# A nanobody against an integral membrane protein from Hyphomicrobiales

Target sequence, possibly one domain of the protein: MLRSNSRFSKMLRRASHAKRRGAFLLAAATGLGGAVLAPTPAFADFRVCNSTQNLVGVAIGYRTASGWVSEGWWRIEKSSCKTLIEGPLESRYYYLYAEDAASGGRWEGKVQMCVALTEFKIAGTNDCFARGFQRAGFQEYDTREQENWMVDLTDGPADNDTLTNSDASQ

Starting nanobody (VHH): QVQLVESGGGLVQSGDSLRLSCTASGRNVRFPVLGWYRQAPGKRRELVADISRIGFADYADSVKGRFTISRDNTKDTVYLQMNSLKPEDTAVYYCNAKDSRTGENYWGKGTQVTVSS

Modelled complex:
Amino acid sequence: MLRSNSRFSKMLRRASHAKRRGAFLLAAATGLGGAVLAPTPAFADFRVCNSTQNLVGVAIGYRTASGWVSEGWWRIEKSSCKTLIEGPLESRYYYLYAEDAASGGRWEGKVQMCVALTEFKIAGTNDCFARGFQRAGFQEYDTREQENWMVDLTDGPADNDTLTNSDASQ
Amino acid sequence: QVQLVESGGGLVQSGDSLRLSCTASGRNVRFPVLGWYRQAPGKRRELVADISRIGFADYADSVKGRFTISRDNTKDTVYLQMNSLKPEDTAVYYCNAKDSRTGENYWGKGTQVTVSS
Repeated sequence: MLRSNSRFSKMLRRASHAKRRGAFLLAAATGLGGAVLAPTPAFADFRVCNSTQNLVGVAIGYRTASGWVSEGWWRIEKSSCKTLIEGPLESRYYYLYAEDAASGGRWEGKVQMCVALTEFKIAGTNDCFARGFQRAGFQEYDTREQENWMVDLTDGPADNDTLTNSDASQ
Repeated sequence: QVQLVESGGGLVQSGDSLRLSCTASGRNVRFPVLGWYRQAPGKRRELVADISRIGFADYADSVKGRFTISRDNTKDTVYLQMNSLKPEDTAVYYCNAKDSRTGENYWGKGTQVTVSS
């Protein structure tokens, strides 16, 4: 079982509340002075912040009309954030996998998707190995159709055993 | 038992290229970071390059643009492509794997790279 999932889920829920109000207020500002002010340029996004002490690599998965997509890697330095999806979120469910680049600790879940060693955008979740990709377990997040979302990776993930943990150790 | 075995060293001339490889063997050889260090006579061992399991690489300033690190997780192998070699690159090159859970570093026996002018 994934030891970091509870922290991941907990932080996601709290972060989503704060961020969305800011974005919506910025958009609403066009109501009074909109014709004089530029159209509201701020859109919601899917952001990941790294509140840990190490570099973290992040991949995101989502469903589109043409099928599943997995995409990575975002390199997120300690105490910084990256936008993974720009603009209003078009899916309800998003999937994250993250790995501490120094320790190999993981934020993961049960949903298997394809990943690669370099920057990637992969269509479909079938036959990852036969297509020359790898697999990683992604954690599902229900954004409840909100237009923005923020995930904050906090204190290091529960370490997976890098020598014996084929992602099955509990 | 983890073993790291380097290969690809040798004597070459300035401006030449070499490709080092290091294969890990043993049970459960997945390491978050693999790397190459080098040690010239009379000097401390220094990092040349390392690479994370997901492909994030870092380089010493002295080799940026000339050396490229890569890894193949299916073969448990890390590579160092060394281009535009200089006499200053002469050293014993060591493969390194870090076990972040236990804090242990594993080292290969090293492979000699000698660059003549």

Numbering is sequential along each chain rather than by an antibody scheme. The site on the target combined a strand surface, carrying Gly57, Arg75 and Glu99, with the loop residues Leu55, Trp73 and Ala101 to Ser103. The nanobody's CDR2 laid Ile54 and Phe56 over target Gly57 and Trp73, and formed salt bridges from Arg53 to target Glu99 and from Asp58 to target Arg75. CDR1 and CDR3 met the target loop around Ser103.

None of these nanobodies was made or assayed, and both the structures and the binding effects are predictions.

## CDR3 and the Ser103 loop

The first trial combined S100A and R101S, which made the nanobody a better predicted binder than the starting design. In CDR3, Ser100 had rested against target Ser103 and hydrogen-bonded to its backbone, whereas alanine only grazed it. Arg101 had brushed target Asp161, and the serine replacing it found no regular partner. Over in CDR2, Arg53 gained packing against target Glu99.

The local contacts, all losses, did not explain the gain, although the change at Arg53 suggested some resettling of the interface. Both mutations were kept, and this variant became the current lead.

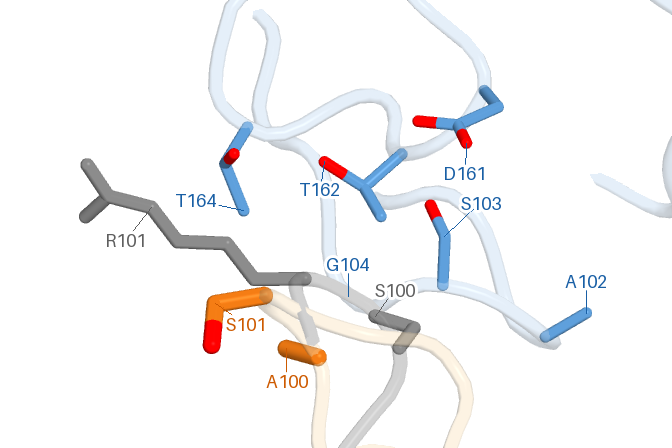
S100A and R101S near target Ser103 and Asp161, with old side chains in gray, new ones in orange and target residues in blue. Throughout, dashed lines are the polar contacts of just the one model drawn; the description keeps to bonds found in a majority of the models.

## CDR2 around Glu99 and Ala101

With R53L, the modelled interaction suffered badly. Arg53 had both packed against target Glu99 and paired with its charge, despite lying near the like-charged target Arg106. The leucine variant could not be placed reliably on the target. Leucine cannot form a salt bridge, and this version of CDR2 may have depended on one.

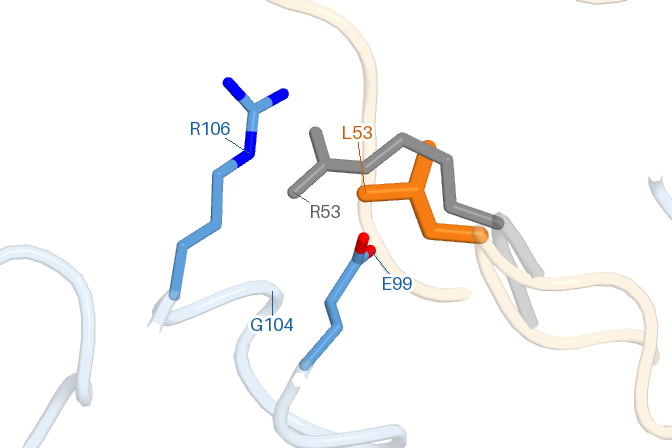
R53L superimposed on the earlier design's pose, beside target Glu99, Gly104 and Arg106.

Next came S52Y, which helped predicted binding. Ser52 had contacted only target Ala101, while tyrosine reached target Leu55 as well, so its ring plausibly covered nonpolar surface that serine was too small to reach.

The effects spread beyond CDR2. Framework Asn73 met target Leu117, binder Ala100 made a main-chain hydrogen bond with target Ala102, and binder Ser101 settled against target Ser103. Arg53 and Ile54 lost their packing against target Glu99, though the salt bridge survived. Tyr52 was carried forward.

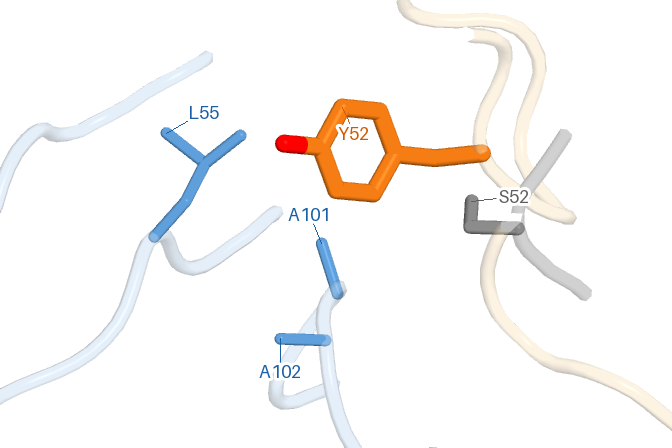
S52Y with target Leu55, Ala101 and Ala102.

Together, P32E and F56Y were predicted to disfavor complex formation strongly. Pro32 in CDR1 had lain against target Ala102 and Ser103, and Phe56 in CDR2 had spanned target Leu55, Gly57, Trp73 and Arg75. No convincing complex emerged. Both mutations added polarity at packed positions, where shedding water could be costly, but the trial could not separate their effects.

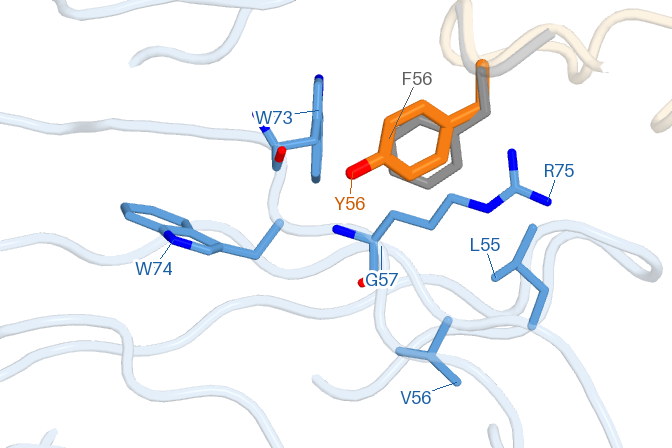
F56Y overlaid on the earlier design's pose, among target Leu55, Gly57, Trp73 and Arg75.

With R53T, the nanobody was expected to grip the target far less well than the current lead. The salt bridge to target Glu99 gave way to glancing contacts with target Glu99 and Leu117. The short, neutral threonine apparently offered little in exchange for the ion pair in this setting.

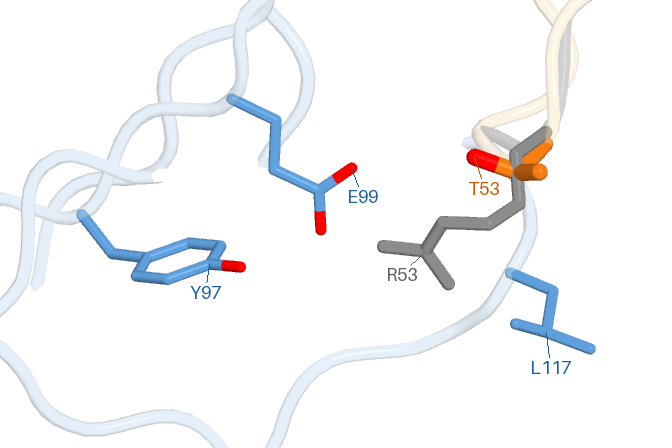
R53T beside target Tyr97, Glu99 and Leu117.

## CDR2 across Trp73 and the strands

Set against the current lead, the I54F variant was far inferior in computed binding. Ile54 had leaned on target Trp73, and with phenylalanine the binding mode became uncertain. An aromatic ring is ordinarily a reasonable neighbor for tryptophan, so the contacts left this result unexplained.

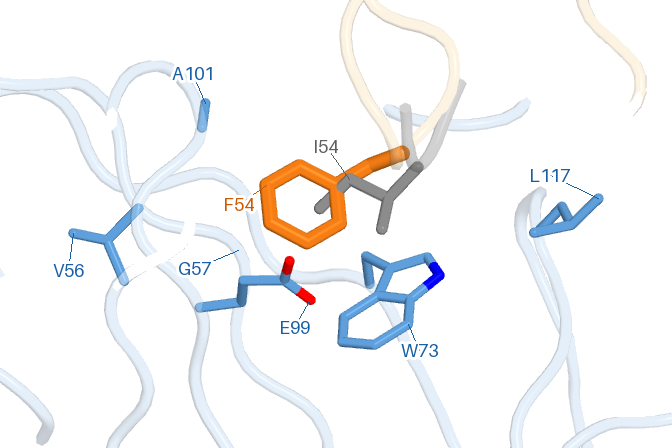
I54F among target Gly57, Trp73, Glu99 and Ala101.

R53L, now tried with Tyr52 present, made the nanobody a much poorer predicted binder than the current lead. Arg53 had still held its salt bridge to target Glu99, and the variant again lacked a dependable pose. The added tyrosine packing seemed insufficient to cover that loss.

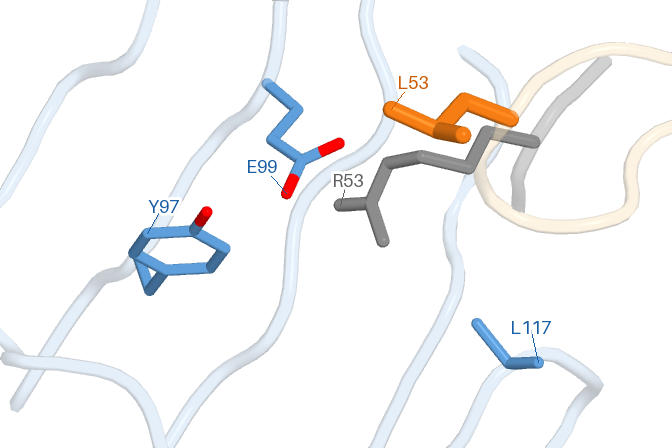
R53L near target Tyr97, Glu99 and Leu117.

In the F56L trial, the computed interaction suffered severely. The Phe56 ring had covered target Leu55, Gly57, Trp73 and Arg75, whereas the leucine variant had no well-defined placement. Glycine leaves a strand's backbone exposed for a flat ring to lie on, and a smaller, branched side chain probably fitted that surface poorly despite being hydrophobic.

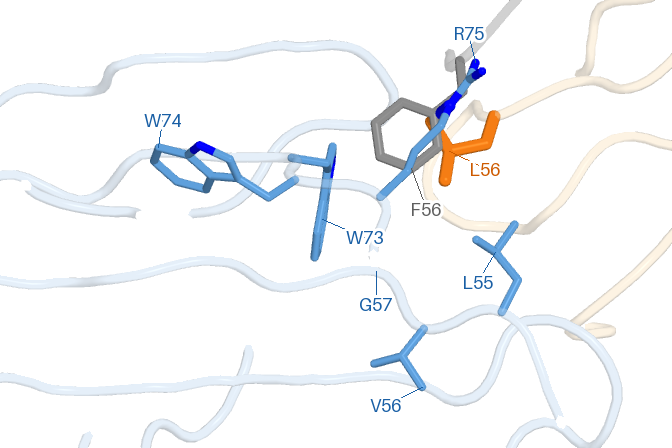
F56L with target Leu55, Gly57, Trp73 and Arg75.

## The CDR3 edge

The reversion S101R neither helped nor hurt predicted binding. Arginine lay against target Ser103 just as serine had, and its charge gained no salt bridge. This suggested that S100A had mattered more in the first trial, although the background had since changed. The current lead kept Ser101.

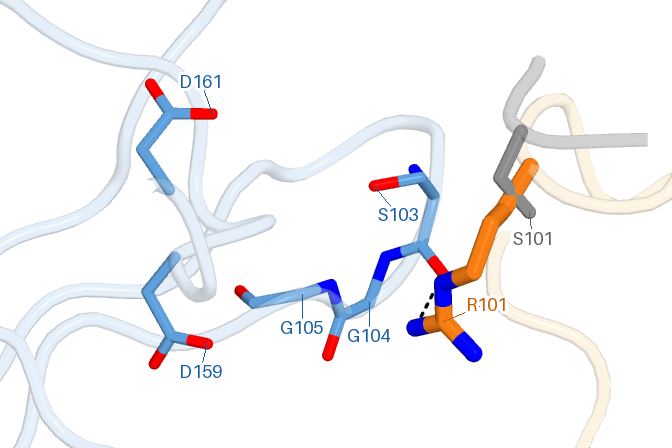
S101R near target Ser103, Asp159 and Asp161.

## The CDR2 turn and its neighbors

R53F was predicted to disfavor complex formation by a wide margin. It removed the ion pair between binder Arg53 and target Glu99, and no trustworthy arrangement replaced the old one. Aliphatic, polar and aromatic replacements had now all fared badly in this background, which pointed to the charge they all lacked.

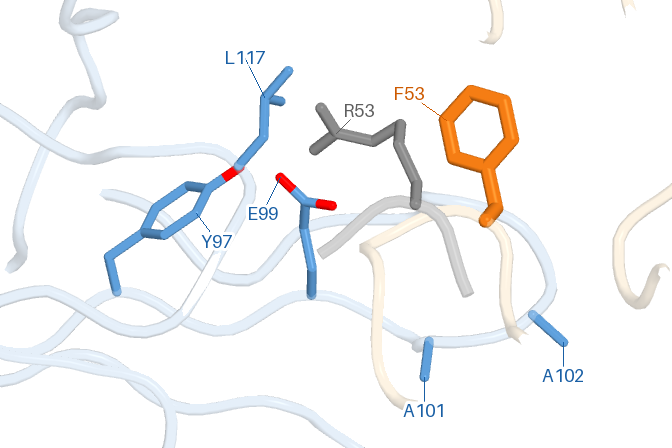
R53F beside target Tyr97, Glu99, Ala101 and Leu117.

With I54L, the modelled grip on the target was much worse. Locally the change looked attractive, since leucine kept the contact with target Trp73 and added target Gly57 and Glu99. However, binder Pro32 lost target Ser103, binder Val33 lost target Ala102, and the main-chain bond from binder Ala100 to Ala102 disappeared. Accommodating the differently branched side chain may have drawn CDR1 and CDR3 away from the target loop.

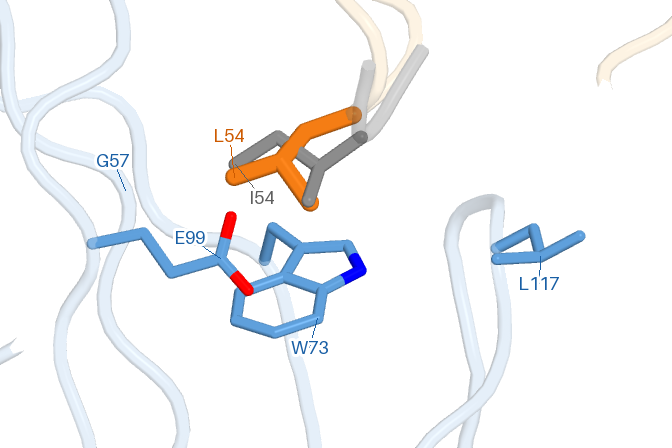
I54L among target Gly57, Trp73, Glu99 and Leu117.

A variant carrying I54F, G55D and D99N was compared with the current lead, and its predicted binding was superior. Where Ile54 had met only target Trp73, Phe54 also covered target Gly57, Glu99 and Ala101. Binder Gly55 had skimmed target Leu117, while Asp55 rested against target Thr118. In CDR3, Asn99 stayed as marginal to target Ala102 and Ser103 as Asp99 had been.

Binder Arg53 also gained packing and a main-chain hydrogen bond with target Ala101, while binder Ser101 loosened from target Ser103. Since I54F alone had been very unfavorable, one or both companions evidently mattered. Replacing the adjacent, flexible glycine might have shaped the turn to suit the ring, but no variant isolated that effect. All three mutations were carried forward.

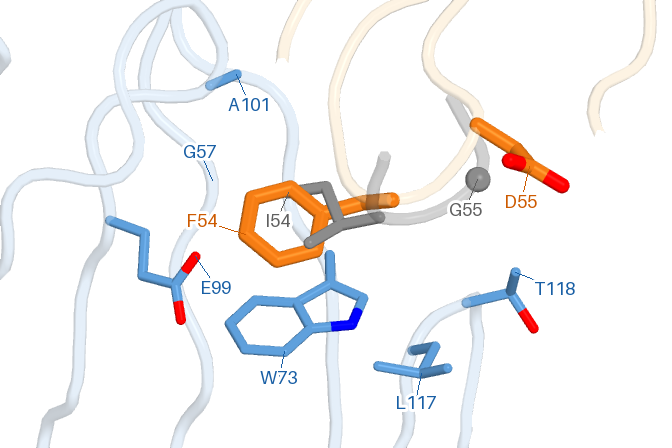
I54F and G55D with target Gly57, Trp73, Glu99, Ala101, Leu117 and Thr118.

Relative to the current lead, F54K, F56W and S101H together made a far poorer predicted binder. The two phenylalanines had shared target Gly57, Trp73 and Ala101, whereas Ser101 had hardly reached target Ser103. The variant had no credible docking. A charge at position 54 or a larger ring at 56 could each have disrupted the packing, and a contribution from the histidine could not be excluded.

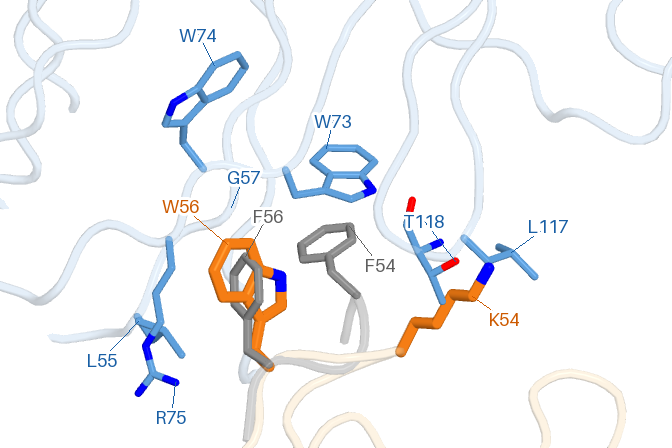
F56W and F54K placed on the earlier design's pose, near target Leu55, Gly57, Trp73 and Arg75.

With V33A, D58W and T102W, the predicted interaction suffered heavily. Val33 in CDR1 had contacted target Ala102, Asp58 in CDR2 had paired with target Arg75, and Thr102 in CDR3 had lacked a consistent partner. The new complex was too uncertain to read. Trimming a hydrophobic contact and removing a salt bridge were both plausible costs, though neither was examined alone.

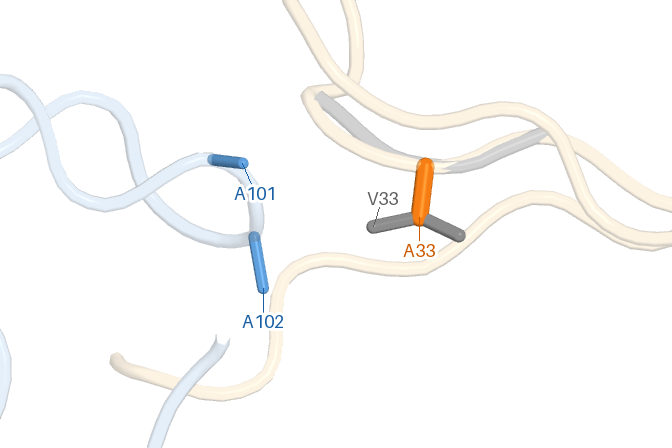
V33A superimposed on the earlier design's pose, beside target Ala101 and Ala102.

F54N was evaluated on its own and greatly hurt computed binding. Phe54 had stretched across target Gly57, Trp73, Glu99 and Ala101, and the asparagine variant found no secure position. A small polar amide was presumably unable to replace that broad nonpolar face.

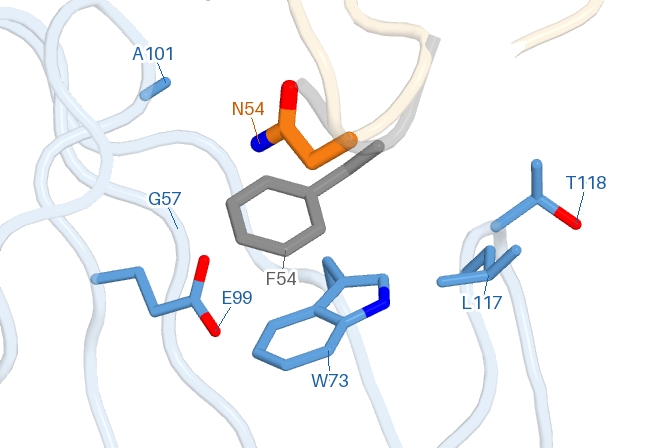
F54N overlaid on the earlier design's pose, with target Gly57, Trp73, Glu99 and Ala101.

## The backbone at Ala101 and Ala102

R53L, introduced alongside Phe54, Asp55 and Asn99, was predicted to favor complex formation. Leucine gave up the salt bridge to target Glu99 and the contact with target Gly104, but retained the packing and main-chain hydrogen bond with target Ala101.

Those Ala101 contacts had been absent from the leads in which the same mutation did so badly. A reasonable inference was that the remodelled turn now held through its backbone and aromatic packing, making the charge dispensable. The contacts did not show why leucine actually surpassed arginine. Leu53 joined the current lead.

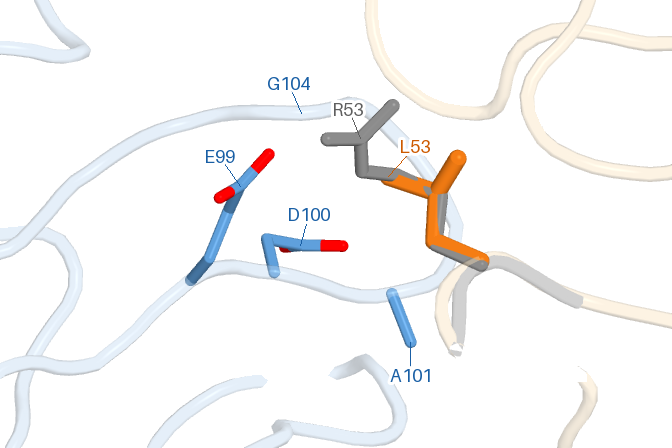
R53L beside target Glu99, Asp100, Ala101 and Gly104.

With A100P and S101G, the nanobody was predicted to hold the target less well. Pro100 still lay against target Ala102 but lost the main-chain hydrogen bond that alanine had made there. Gly101, like serine, scarcely reached target Ser103. Proline has no amide hydrogen and restricts the backbone, which could account for the lost bond, though glycine's flexibility may also have cost something.

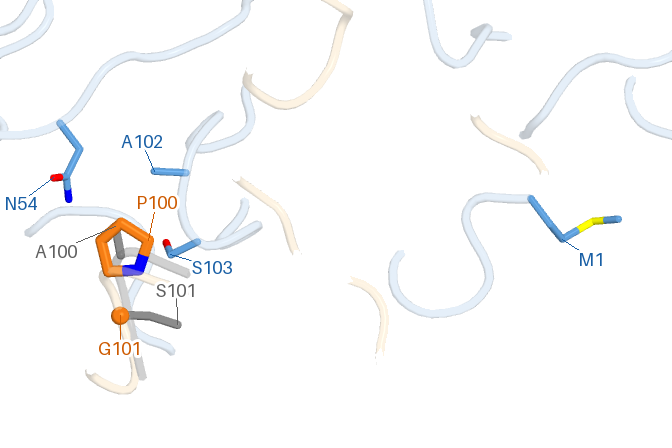
A100P and S101G near target Ala102 and Ser103.

## The strand at Arg75

Compared with the current lead, the variant with F56P and D58T was far inferior in modelled binding. Phe56 had touched target Leu55, Gly57, Trp73, Arg75 and Ala101, while Asp58 had supplied the countercharge to Arg75. No reliable pose remained. The pair removed both ring and charge, and proline may have distorted CDR2, but their separate costs were unknown.

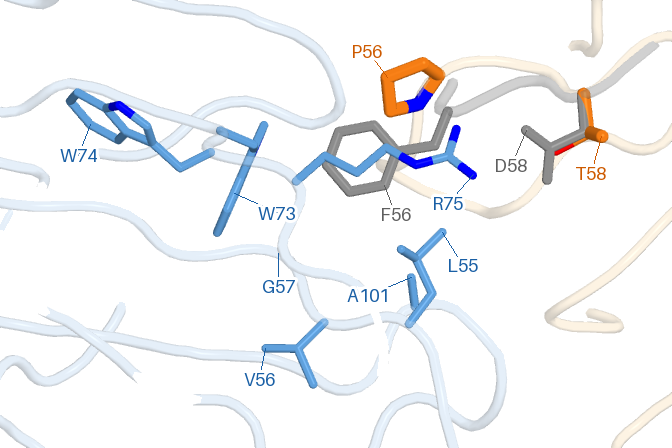
F56P and D58T placed on the earlier design's pose, with target Leu55, Gly57, Trp73, Arg75 and Ala101.

## The whole interface

The best design carried S52Y, R53L, I54F, G55D, D99N, S100A and R101S. Its predicted binding was far better than that of the starting nanobody, and its interface was modelled with confidence.

Final sequence: QVQLVESGGGLVQSGDSLRLSCTASGRNVRFPVLGWYRQAPGKRRELVADIYLFDFADYADSVKGRFTISRDNTKDTVYLQMNSLKPEDTAVYYCNAKNASTGENYWGKGTQVTVSS

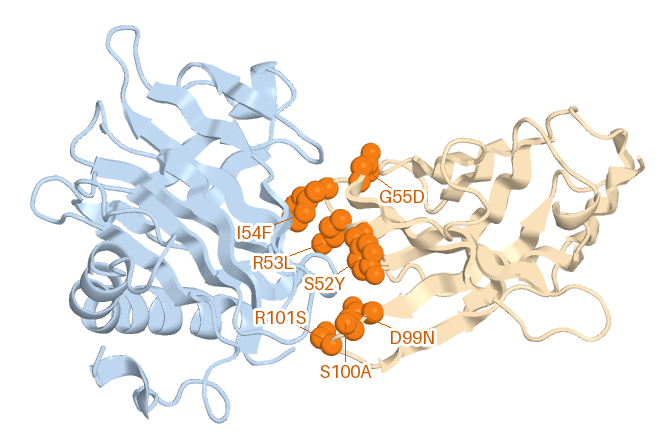
The final complex, with the target in pale blue, the nanobody in pale orange and side chains that differ from the start as orange spheres.

The predictions favored an aromatic CDR2, with Tyr52 against target Leu55 and Ala101, and Phe54 and Phe56 over target Gly57 and Trp73. Phe54 was favored only when accompanied by Asp55 and Asn99. Position 53 preferred arginine, paired with target Glu99, until those three mutations were present, after which leucine did better.

Around that core, the favored designs kept acidic Asp58 opposite target Arg75, and the compact, nonpolar Pro32, Val33 and Ala100 against target Ala102. Main-chain hydrogen bonds tied binder positions 53 and 100 to the same target loop, while position 101 accepted either serine or arginine.

The models argued against leucine or asparagine at binder position 54 and leucine at 56. Less directly, because these came with other mutations, they argued against a charge at 32 or 54, proline at 56 or 100, and loss of the acid at 58. Above all, they favored choosing the CDR2 turn residues as a group, in a way that kept CDR1 and CDR3 seated on the target loop.